Student: A tryptophan on a strand, with hydrophobic and acidic residues nearby, marks this site on a toxin SymE-like domain-containing protein from Enterobacterales. The binder is a nanobody, and both chains are numbered sequentially.

Target: MSLHYAFQHGDLPELTLTGNELAQAGFTAEALFRIGLYRNGLMLTRLDEDTDIAALLNELDGSETEGADWVGDNGELTLAGDWLTQSGLLGQSLSIEVLLGKITIQAERGNMLA

Starting nanobody: EVQLVESGGGLVQPGGSLTLSCAASGFTLSSYRMAWYRQAPGKKRELVAYITNSGKPNYMKSVKGRFTISRDNAKNSVYLQMNSLRAEDTAVYYCAALQRGFRPGYWGQGTLVTVSS

This is the structural model for those sequences.
């Protein structure tokens, strides 16, 4: 099984993840997830169906680096927003780690000079 | 032109019921998660309920068990059935189309619900 990704350039940059690993990790169609900056990349965390949405929205109010969204009803996961721009991921080859309820996205890099 | 038009508001006694309707034009409703918000005088606008593209509802704690959100994509409409109304439910109710996450891209003009004896 493999996870695929594609960047989309329209009015705002977007990153779309597809593949069976999403559902197997609990990122099923219409599942709610949280997005945050993590070690020069992004971490996605699946949220339970009983999540307190009012508390979540209050916590995210005004944030430029964290968000929440749903997996599409077609099973695809699209990321957009300022946190995507700030993550350093745009235009990069990506390393994606999938764990149960968590997806970590980082840019693949060769040898880095500090 | 994109429009969301709410209707069905009015004056009702505590314990009463109302059905709010939201008709969309200028866009395909099925492409959006839809929500109802409300704003009481002097308060911030707050989420009441939302419904996903496939019709799965979710409710804030204050209305769960009393309100039912539904959508009819063929009629390009969203509804809010409000039962067991309380004075604290008095507000202007707004229909919204969620564009990205919980960020509304389109709003209606609102419909007033007053719960008073």
């Amino acid at each position: 099984m493999s996870l695929h990704y594609a960047f989309q350039h329209g009015d705002l940059p977007e990153l779309t993840l597809t593949g069976n690993e999403l559902a197997q990790a609990g990122f099923t169609a219409e599942a709610l997830f949280r997005i945050g900056l993590y070690r020069n990349g992004l971490m996605l965390t699946r949220l339970d169906e009983d999540t307190d949405i009012a508390a979540l929205l209050n916590e995210l109010d005004g944030s430029e680096t964290e968000g929440a969204d749903w997996v599409g009803d077609n099973g695809e996961l699209t990321l957009a927003g300022d946190w995507l721009t700030q993550s350093g991921l745009l235009g990069q080859s990506l390393s994606i780690e999938v764990l149960l309820g968590k997806i970590t996205i980082q840019a693949e890099r060769g040898n880095m000079l500090a | 032109e994109v429009q969301l038009v709410e209707s069905g508001g009015g004056l009702v006694q505590p314990g009463g019921s109302l059905t709010l309707s939201c008709a969309a034009s200028g866009f395909t409703l099925s492409s959006y998660r839809m929500a109802w918000y409300r704003q009481a005088p002097g308060k911030k606008r707050e989420l009441v309920a939302y419904i996903t593209n496939s019709g799965k509802p979710n409710y804030m704690k204050s209305v769960k068990g009393r309100f039912t959100i539904s959508r009819d994509n063929a009629k390009n409409s969203v509804y809010l059935q409000m039962n067991s109304l309380r004075a604290e439910d008095t507000a202007v109710y707004y229909c919204a189309a969620l564009q990205r996450g919980f960020r509304p891209g389109y709003w209606g003009q609102g419909t007033l619900v007053t719960v008073s004896s």

How is each step judged?

Tutor: Against the template, the best design so far. All structures and outcomes here are computed, so any verdict on binding is a prediction rather than a measurement.

Student: The first step is R33Y+F102Y. Binder Arg33 in CDR1 rests on target Trp70, and Phe102 in CDR3 on target Leu32, Ile53, Leu57 and Trp70.

Tutor: That is predicted to diminish binding. Both tyrosines meet Trp70, but Tyr102 leaves Ile53, the pose shifts, and CDR2 loses bonds to target Glu30. A hydroxyl may suit the hydrophobic patch poorly.

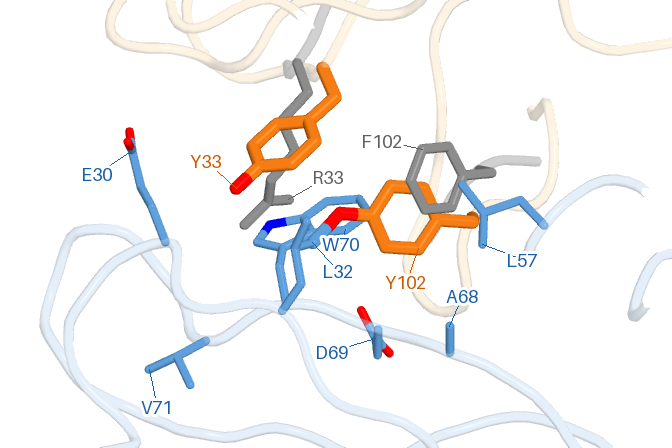
R33Y+F102Y near target Leu32, Leu57 and Trp70, with old side chains gray, new ones orange and target residues blue. The close-ups each come from a single predicted structure, whose polar contacts are dashed; some don't hold up in repeat predictions, and the text doesn't count them.

Student: What about S54K+L98W? Binder Ser54 in CDR2 hydrogen-bonds to target Glu30, and Leu98 in CDR3 lies against target Trp70.

Tutor: Predicted binding is about unchanged, so the template stays. Lys54 touches target Glu30 and Asp73 without those hydrogen bonds, and Trp98 keeps Trp70. New packing elsewhere may offset lost salt bridges.

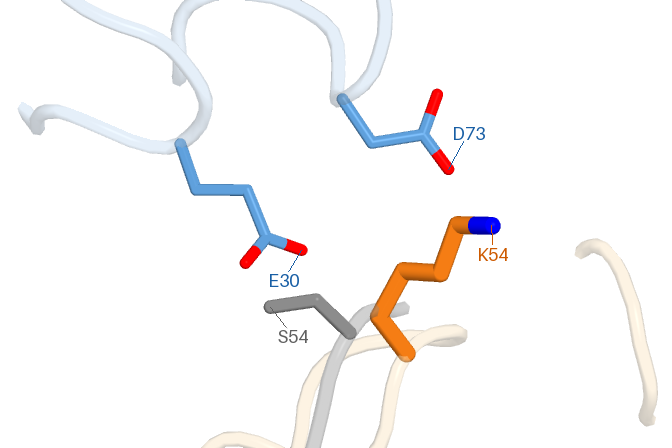
S54K beside target Glu30 and Asp73.

Student: Next is R33L+Y50V. Binder Arg33 contacts target Trp70, while Tyr50 in CDR2 covers target Ile53 and Trp70.

Tutor: A predicted gain, and the new template. Leu33 keeps Trp70, Val50 only grazes Ile53, and binder Lys56 switches its salt bridge from target Glu30 to Glu49. Leucine may suit the indole better, though neither swap is isolated.

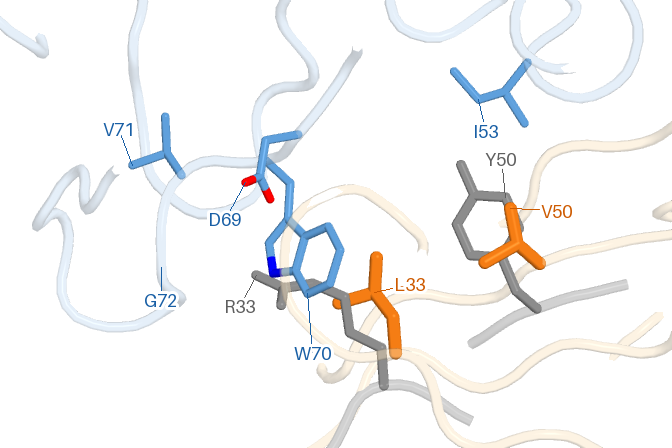
R33L+Y50V near target Ile53 and Trp70.

Student: And L33F+V50Y, replacing that leucine on target Trp70 and that valine near target Ile53?

Tutor: The model sees little difference, and neither is kept. Phe33 reaches target Glu30 as well as Trp70, and Tyr50 sits on Ile53. Hydrogen bonds lost from CDR2 perhaps cancel the added packing.

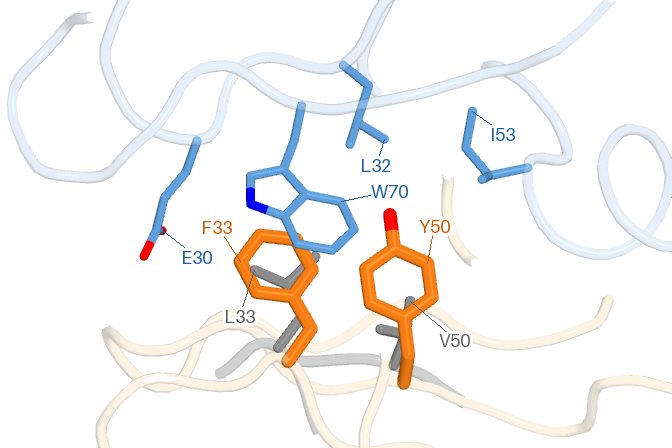
L33F+V50Y among target Glu30, Ile53 and Trp70.

Student: Then N58I+Q99L. Binder Asn58 in CDR2 bonds to the backbone of target Thr51 and Ile53, while Gln99 in CDR3 brushes target Trp70.

Tutor: This is less likely to bind, by the model. In a shifted pose, Ile58 meets Ile53 and Trp70, and Leu99 skims target Asp11. Isoleucine's side chain cannot hydrogen-bond, which may contribute.

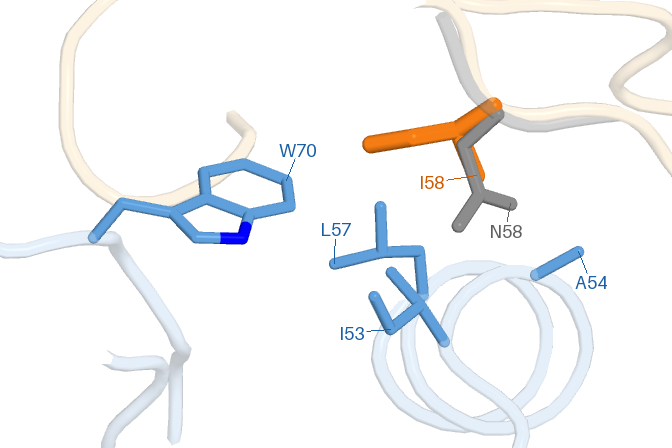
N58I near target Ile53 and Trp70, with the old binder laid onto the new pose.

Student: How does T52Q+L98E fare? Binder Thr52 in CDR2 hydrogen-bonds to target Glu30, and Leu98 now hardly reaches target Trp70.

Tutor: About level in predicted binding, so the template holds. The pose shifts, Gln52 lies on Trp70, and Glu98 finds no lasting partner. A salt bridge from binder Arg45 to target Asp61 may compensate for bonds lost at Glu30.

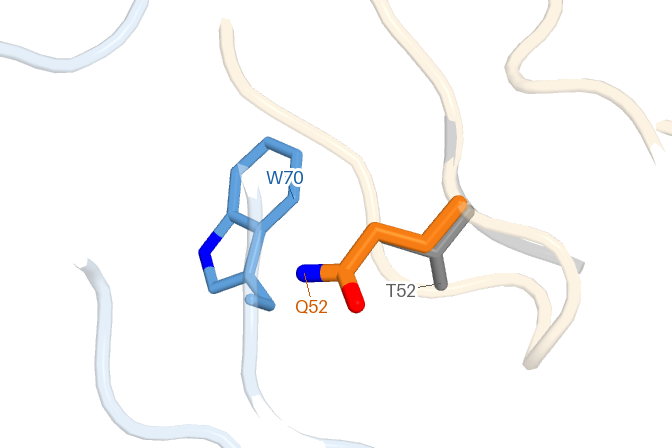
T52Q beside target Trp70, with the old binder laid onto the new pose.

Student: Now V50Y+N53K. Binder Val50 grazes target Ile53, and Asn53 in CDR2 hydrogen-bonds to target Glu30 and Asp73.

Tutor: The pair is predicted to boost binding and becomes the template. Tyr50 rests on Ile53, and Lys53 forms a salt bridge with Asp73. Pairing charges plausibly helps, though the tyrosine may share the credit.

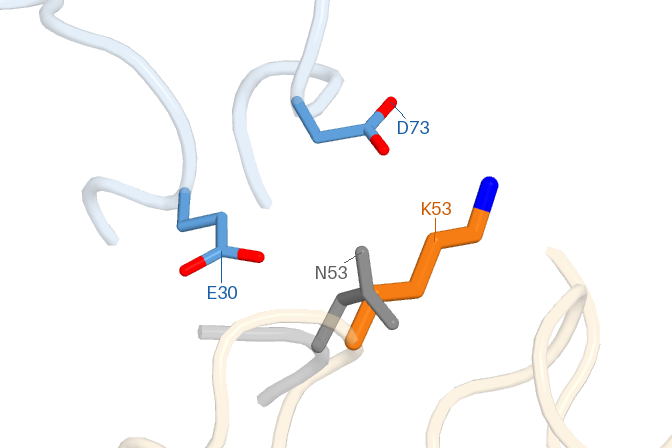
N53K beside target Glu30 and Asp73.

Student: What of K53L+R103K? Binder Lys53 has that bridge to target Asp73, while Arg103 in CDR3 has no stable contact.

Tutor: A predicted loss. Leu53 still touches Asp73 but cannot pair with its charge, and Lys103 remains unengaged. The missing salt bridge is the likeliest cause.

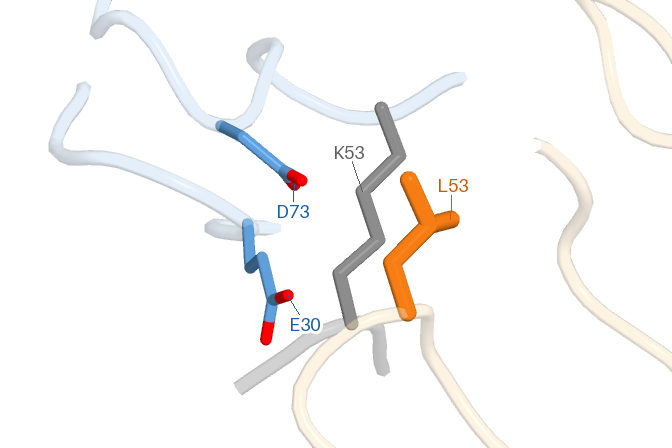
K53L beside target Glu30 and Asp73.

Student: L29V+L33W changes CDR1. Binder Leu29 has no regular partner, and Leu33 leans on target Trp70.

Tutor: By the model, this is more likely to bind, and both swaps enter the template. Trp33 spans target Glu30, Leu32 and Trp70, while Val29 stays out of contact. The broad ring probably covers more surface, although an indirect effect of valine is possible.

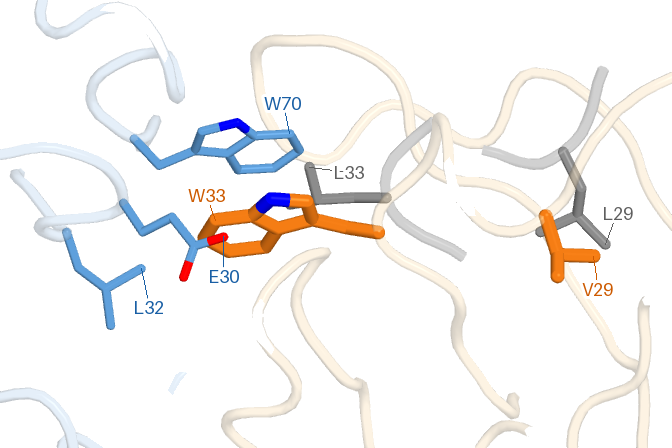
L29V+L33W with target Glu30, Leu32 and Trp70.

Student: And S54K+L98V? Binder Ser54 bonds to target Glu30 through both backbone and side chain, and Leu98 skims target Trp70.

Tutor: This step is predicted to diminish binding. Val98 packs against Trp70, but Lys54 keeps only the backbone bond, and binder Lys44 and Asn58 lose polar contacts. Those wider losses may matter, since the earlier pair containing S54K is neutral.

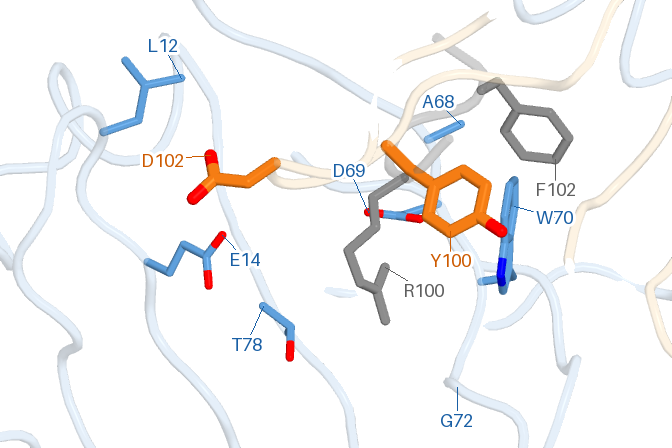
S54K near target Glu30 and Asp73.

Student: Next, N58D+R100T. Binder Asn58 now bonds to the backbone of target Glu49 and Thr51, and Arg100 in CDR3 lies on target Thr78.

Tutor: A large predicted loss, with a different pose. Asp58 holds no contact, while Thr100 meets target Asp69, Ala80 and Trp83. Aspartate may be repelled by the acidic loop around Glu49, and removing arginine could worsen the charge mismatch.

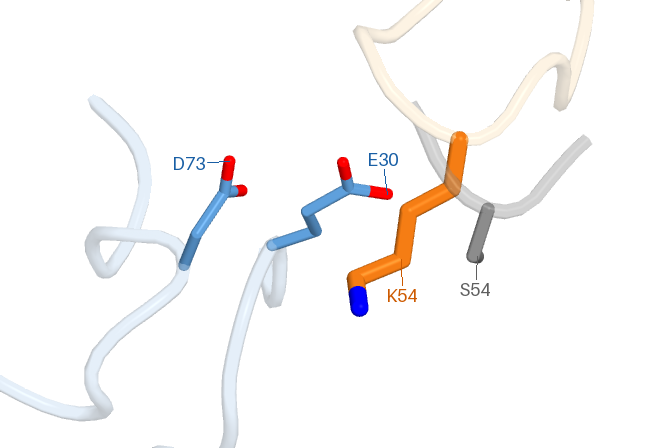
S54K, from the preceding step, with target Glu30 and Asp73.



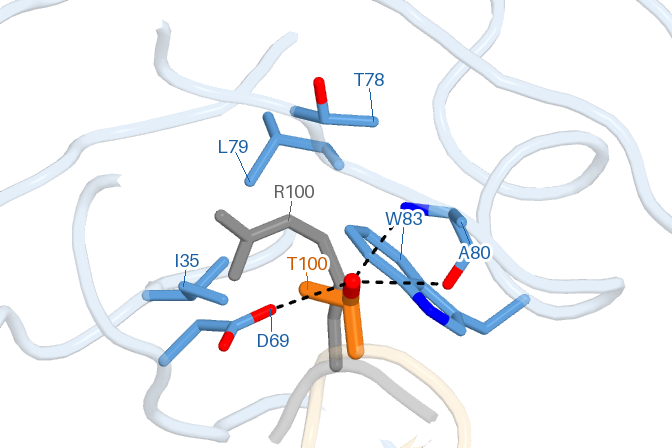
R100T near target Asp69, Ala80 and Trp83, with the old binder laid onto the new pose.

Student: What happens with T52R+F102Y? Binder Thr52 bonds to target Glu30, and Phe102 nestles among target Leu32, Ile53, Leu57, Ala68, Asp69 and Trp70.

Tutor: The design is far less likely to bind, by the model. Arg52 makes only glancing contacts, Tyr102 retains just Leu57 and Trp70, and binder Asn58 lets go. Again the hydroxyl may fit badly, though arginine's bulk could also interfere.

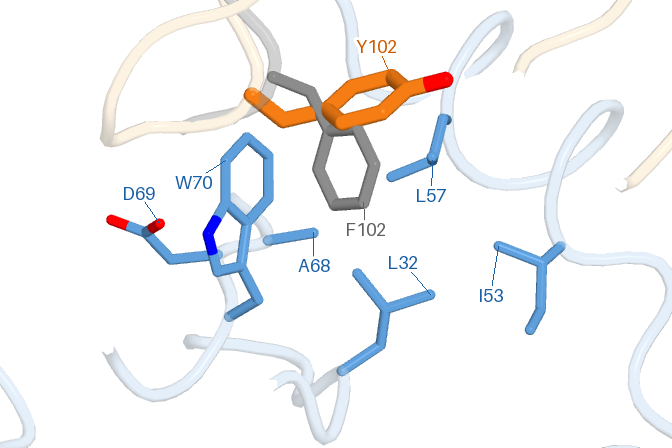
F102Y among target Leu32, Ile53, Leu57 and Trp70.

Student: Then G101I+F102I. Binder Gly101 makes a backbone hydrogen bond to target Asp69, next to Phe102 in its hydrophobic patch.

Tutor: That is predicted to diminish binding sharply. Ile101 keeps the bond and reaches target Trp83, Ile102 misses target Ile53, and binder Lys44 and Asn58 lose polar contacts. Branched side chains might distort the loop or fill the patch less well than a flat ring.

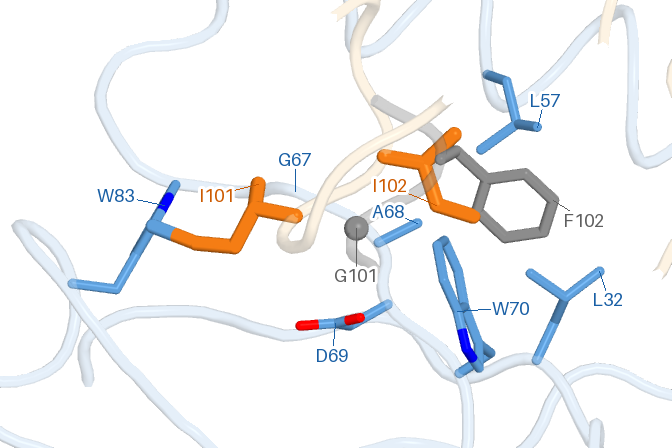
G101I+F102I near target Leu57, Asp69, Trp70 and Trp83.

Student: How about Y50N+L98Y? Binder Tyr50 sits on target Ile53, and Leu98 brushes target Trp70.

Tutor: The predicted loss is large. Asn50 leaves Ile53, both new residues make only faint contacts, and bonds from binder Lys44 and Asn58 disappear. Since valine is tolerated earlier, position 50 may need hydrophobic character more than size.

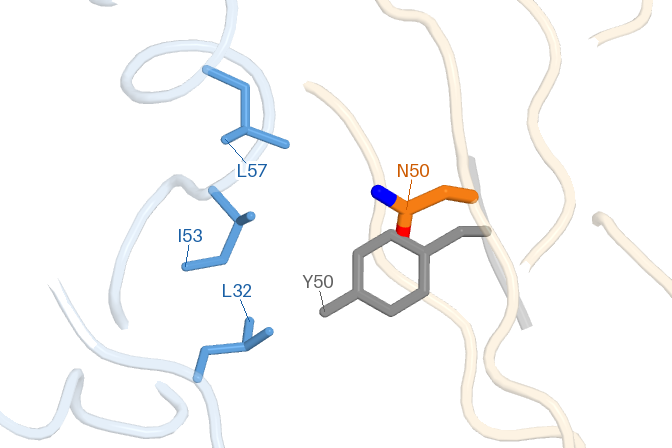
Y50N near target Leu32, Ile53 and Leu57.

Student: And L98F+F102S? Binder Leu98 is at the fringe of target Trp70, while Phe102 contacts that ring and its neighbours.

Tutor: Much less likely to bind, by the model. Phe98 settles on Trp70, but Ser102 scarcely reaches target Leu57 and Ala68. A small polar residue probably leaves the patch unfilled.

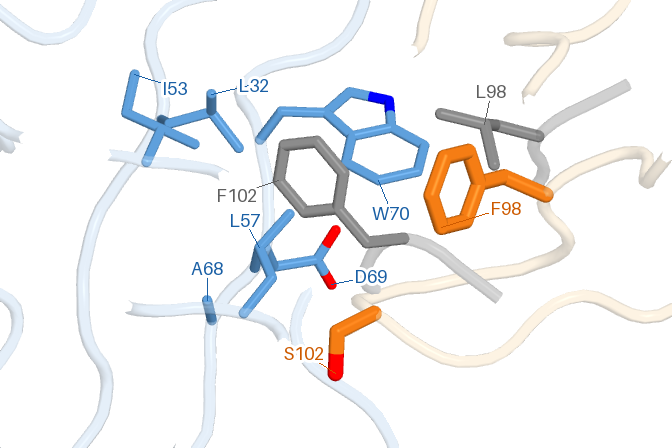
L98F+F102S near target Leu57, Ala68 and Trp70.

Student: Now T52K+G101Y, where binder Thr52 bonds to target Glu30 and Gly101 to target Asp69.

Tutor: The prediction hardly moves, and the template stays. Lys52 bonds to Glu30's backbone and pairs with target Glu49. Tyr101 keeps the Asp69 bond and adds target Ile35, Ala80 and Trp83. Losses at binder Lys44 and Asn58 may balance these additions.

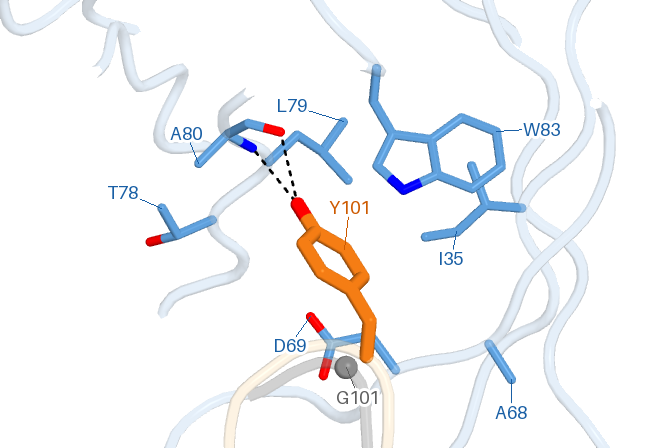
G101Y among target Ile35, Asp69, Ala80 and Trp83.

Student: What about W33Q+F102W? Binder Trp33 covers target Glu30, Leu32 and Trp70, and Phe102 shares the latter two within its patch.

Tutor: It comes out as a predicted loss. Gln33 touches only Trp70, whereas Trp102 keeps most of the patch and bonds to the backbone of target Ala68. Reduced coverage at 33 or crowding at 102 could be responsible.

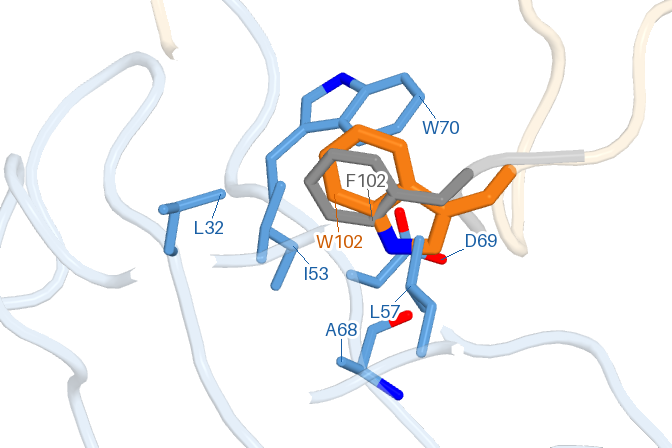
F102W among target Leu32, Leu57, Ala68 and Trp70.

Student: And N58L+R100Q? Binder Asn58 holds the backbone of target Glu49 and Thr51, and Arg100 touches target Thr78.

Tutor: Predicted binding is much the same, so neither is adopted. Leu58 lies against target Ile53 and Ala54, and Gln100 hydrogen-bonds to target Asp69 and Trp70, perhaps making up for asparagine's lost bonds.

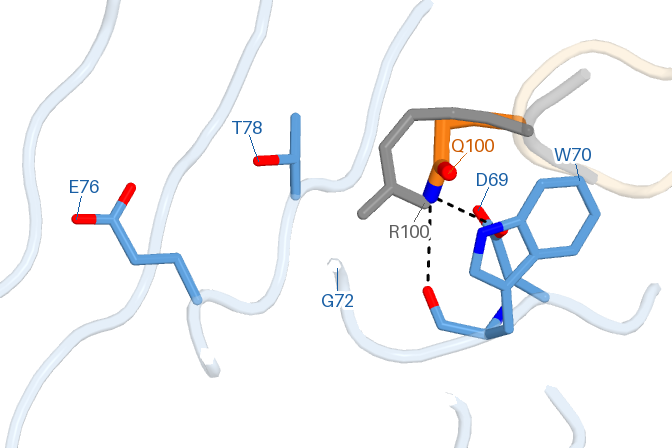
R100Q near target Asp69, Trp70 and Thr78.

Student: Which design is best overall?

Tutor: The template made by L29V+L33W. It differs from the start by L29V+R33W+N53K, with Tyr50 restored, and is far more likely to bind, by the model.

Final nanobody: EVQLVESGGGLVQPGGSLTLSCAASGFTVSSYWMAWYRQAPGKKRELVAYITKSGKPNYMKSVKGRFTISRDNAKNSVYLQMNSLRAEDTAVYYCAALQRGFRPGYWGQGTLVTVSS

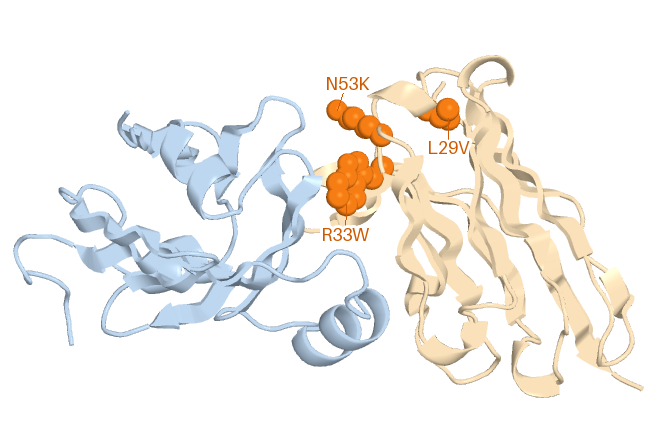
The final complex, with the target pale blue, the binder pale orange and side chains that differ from the start as orange spheres.

Student: So what does this target want from a binder?

Tutor: The predictions favor hydrophobic cover for target Leu32, Ile53, Leu57 and Trp70. On the binder, that means phenylalanine at 102, tryptophan at 33, and tyrosine or another hydrophobic residue at 50. For the acidic rim, they favor hydrogen-bond donors and positive charges: binder Thr52 and Ser54 at target Glu30, Lys53 at target Asp73, Lys56 at target Glu49, and framework Lys44 at target Asp61. Binder Asn58 holds the target's backbone, though leucine is tolerated there in one pairing.

They disfavor every design that replaces Phe102, along with those carrying Asp58, Asn50 or Leu53 on the binder. Because the swaps come in pairs, these preferences are inferences, and added contacts often bring no predicted gain when existing ones are lost.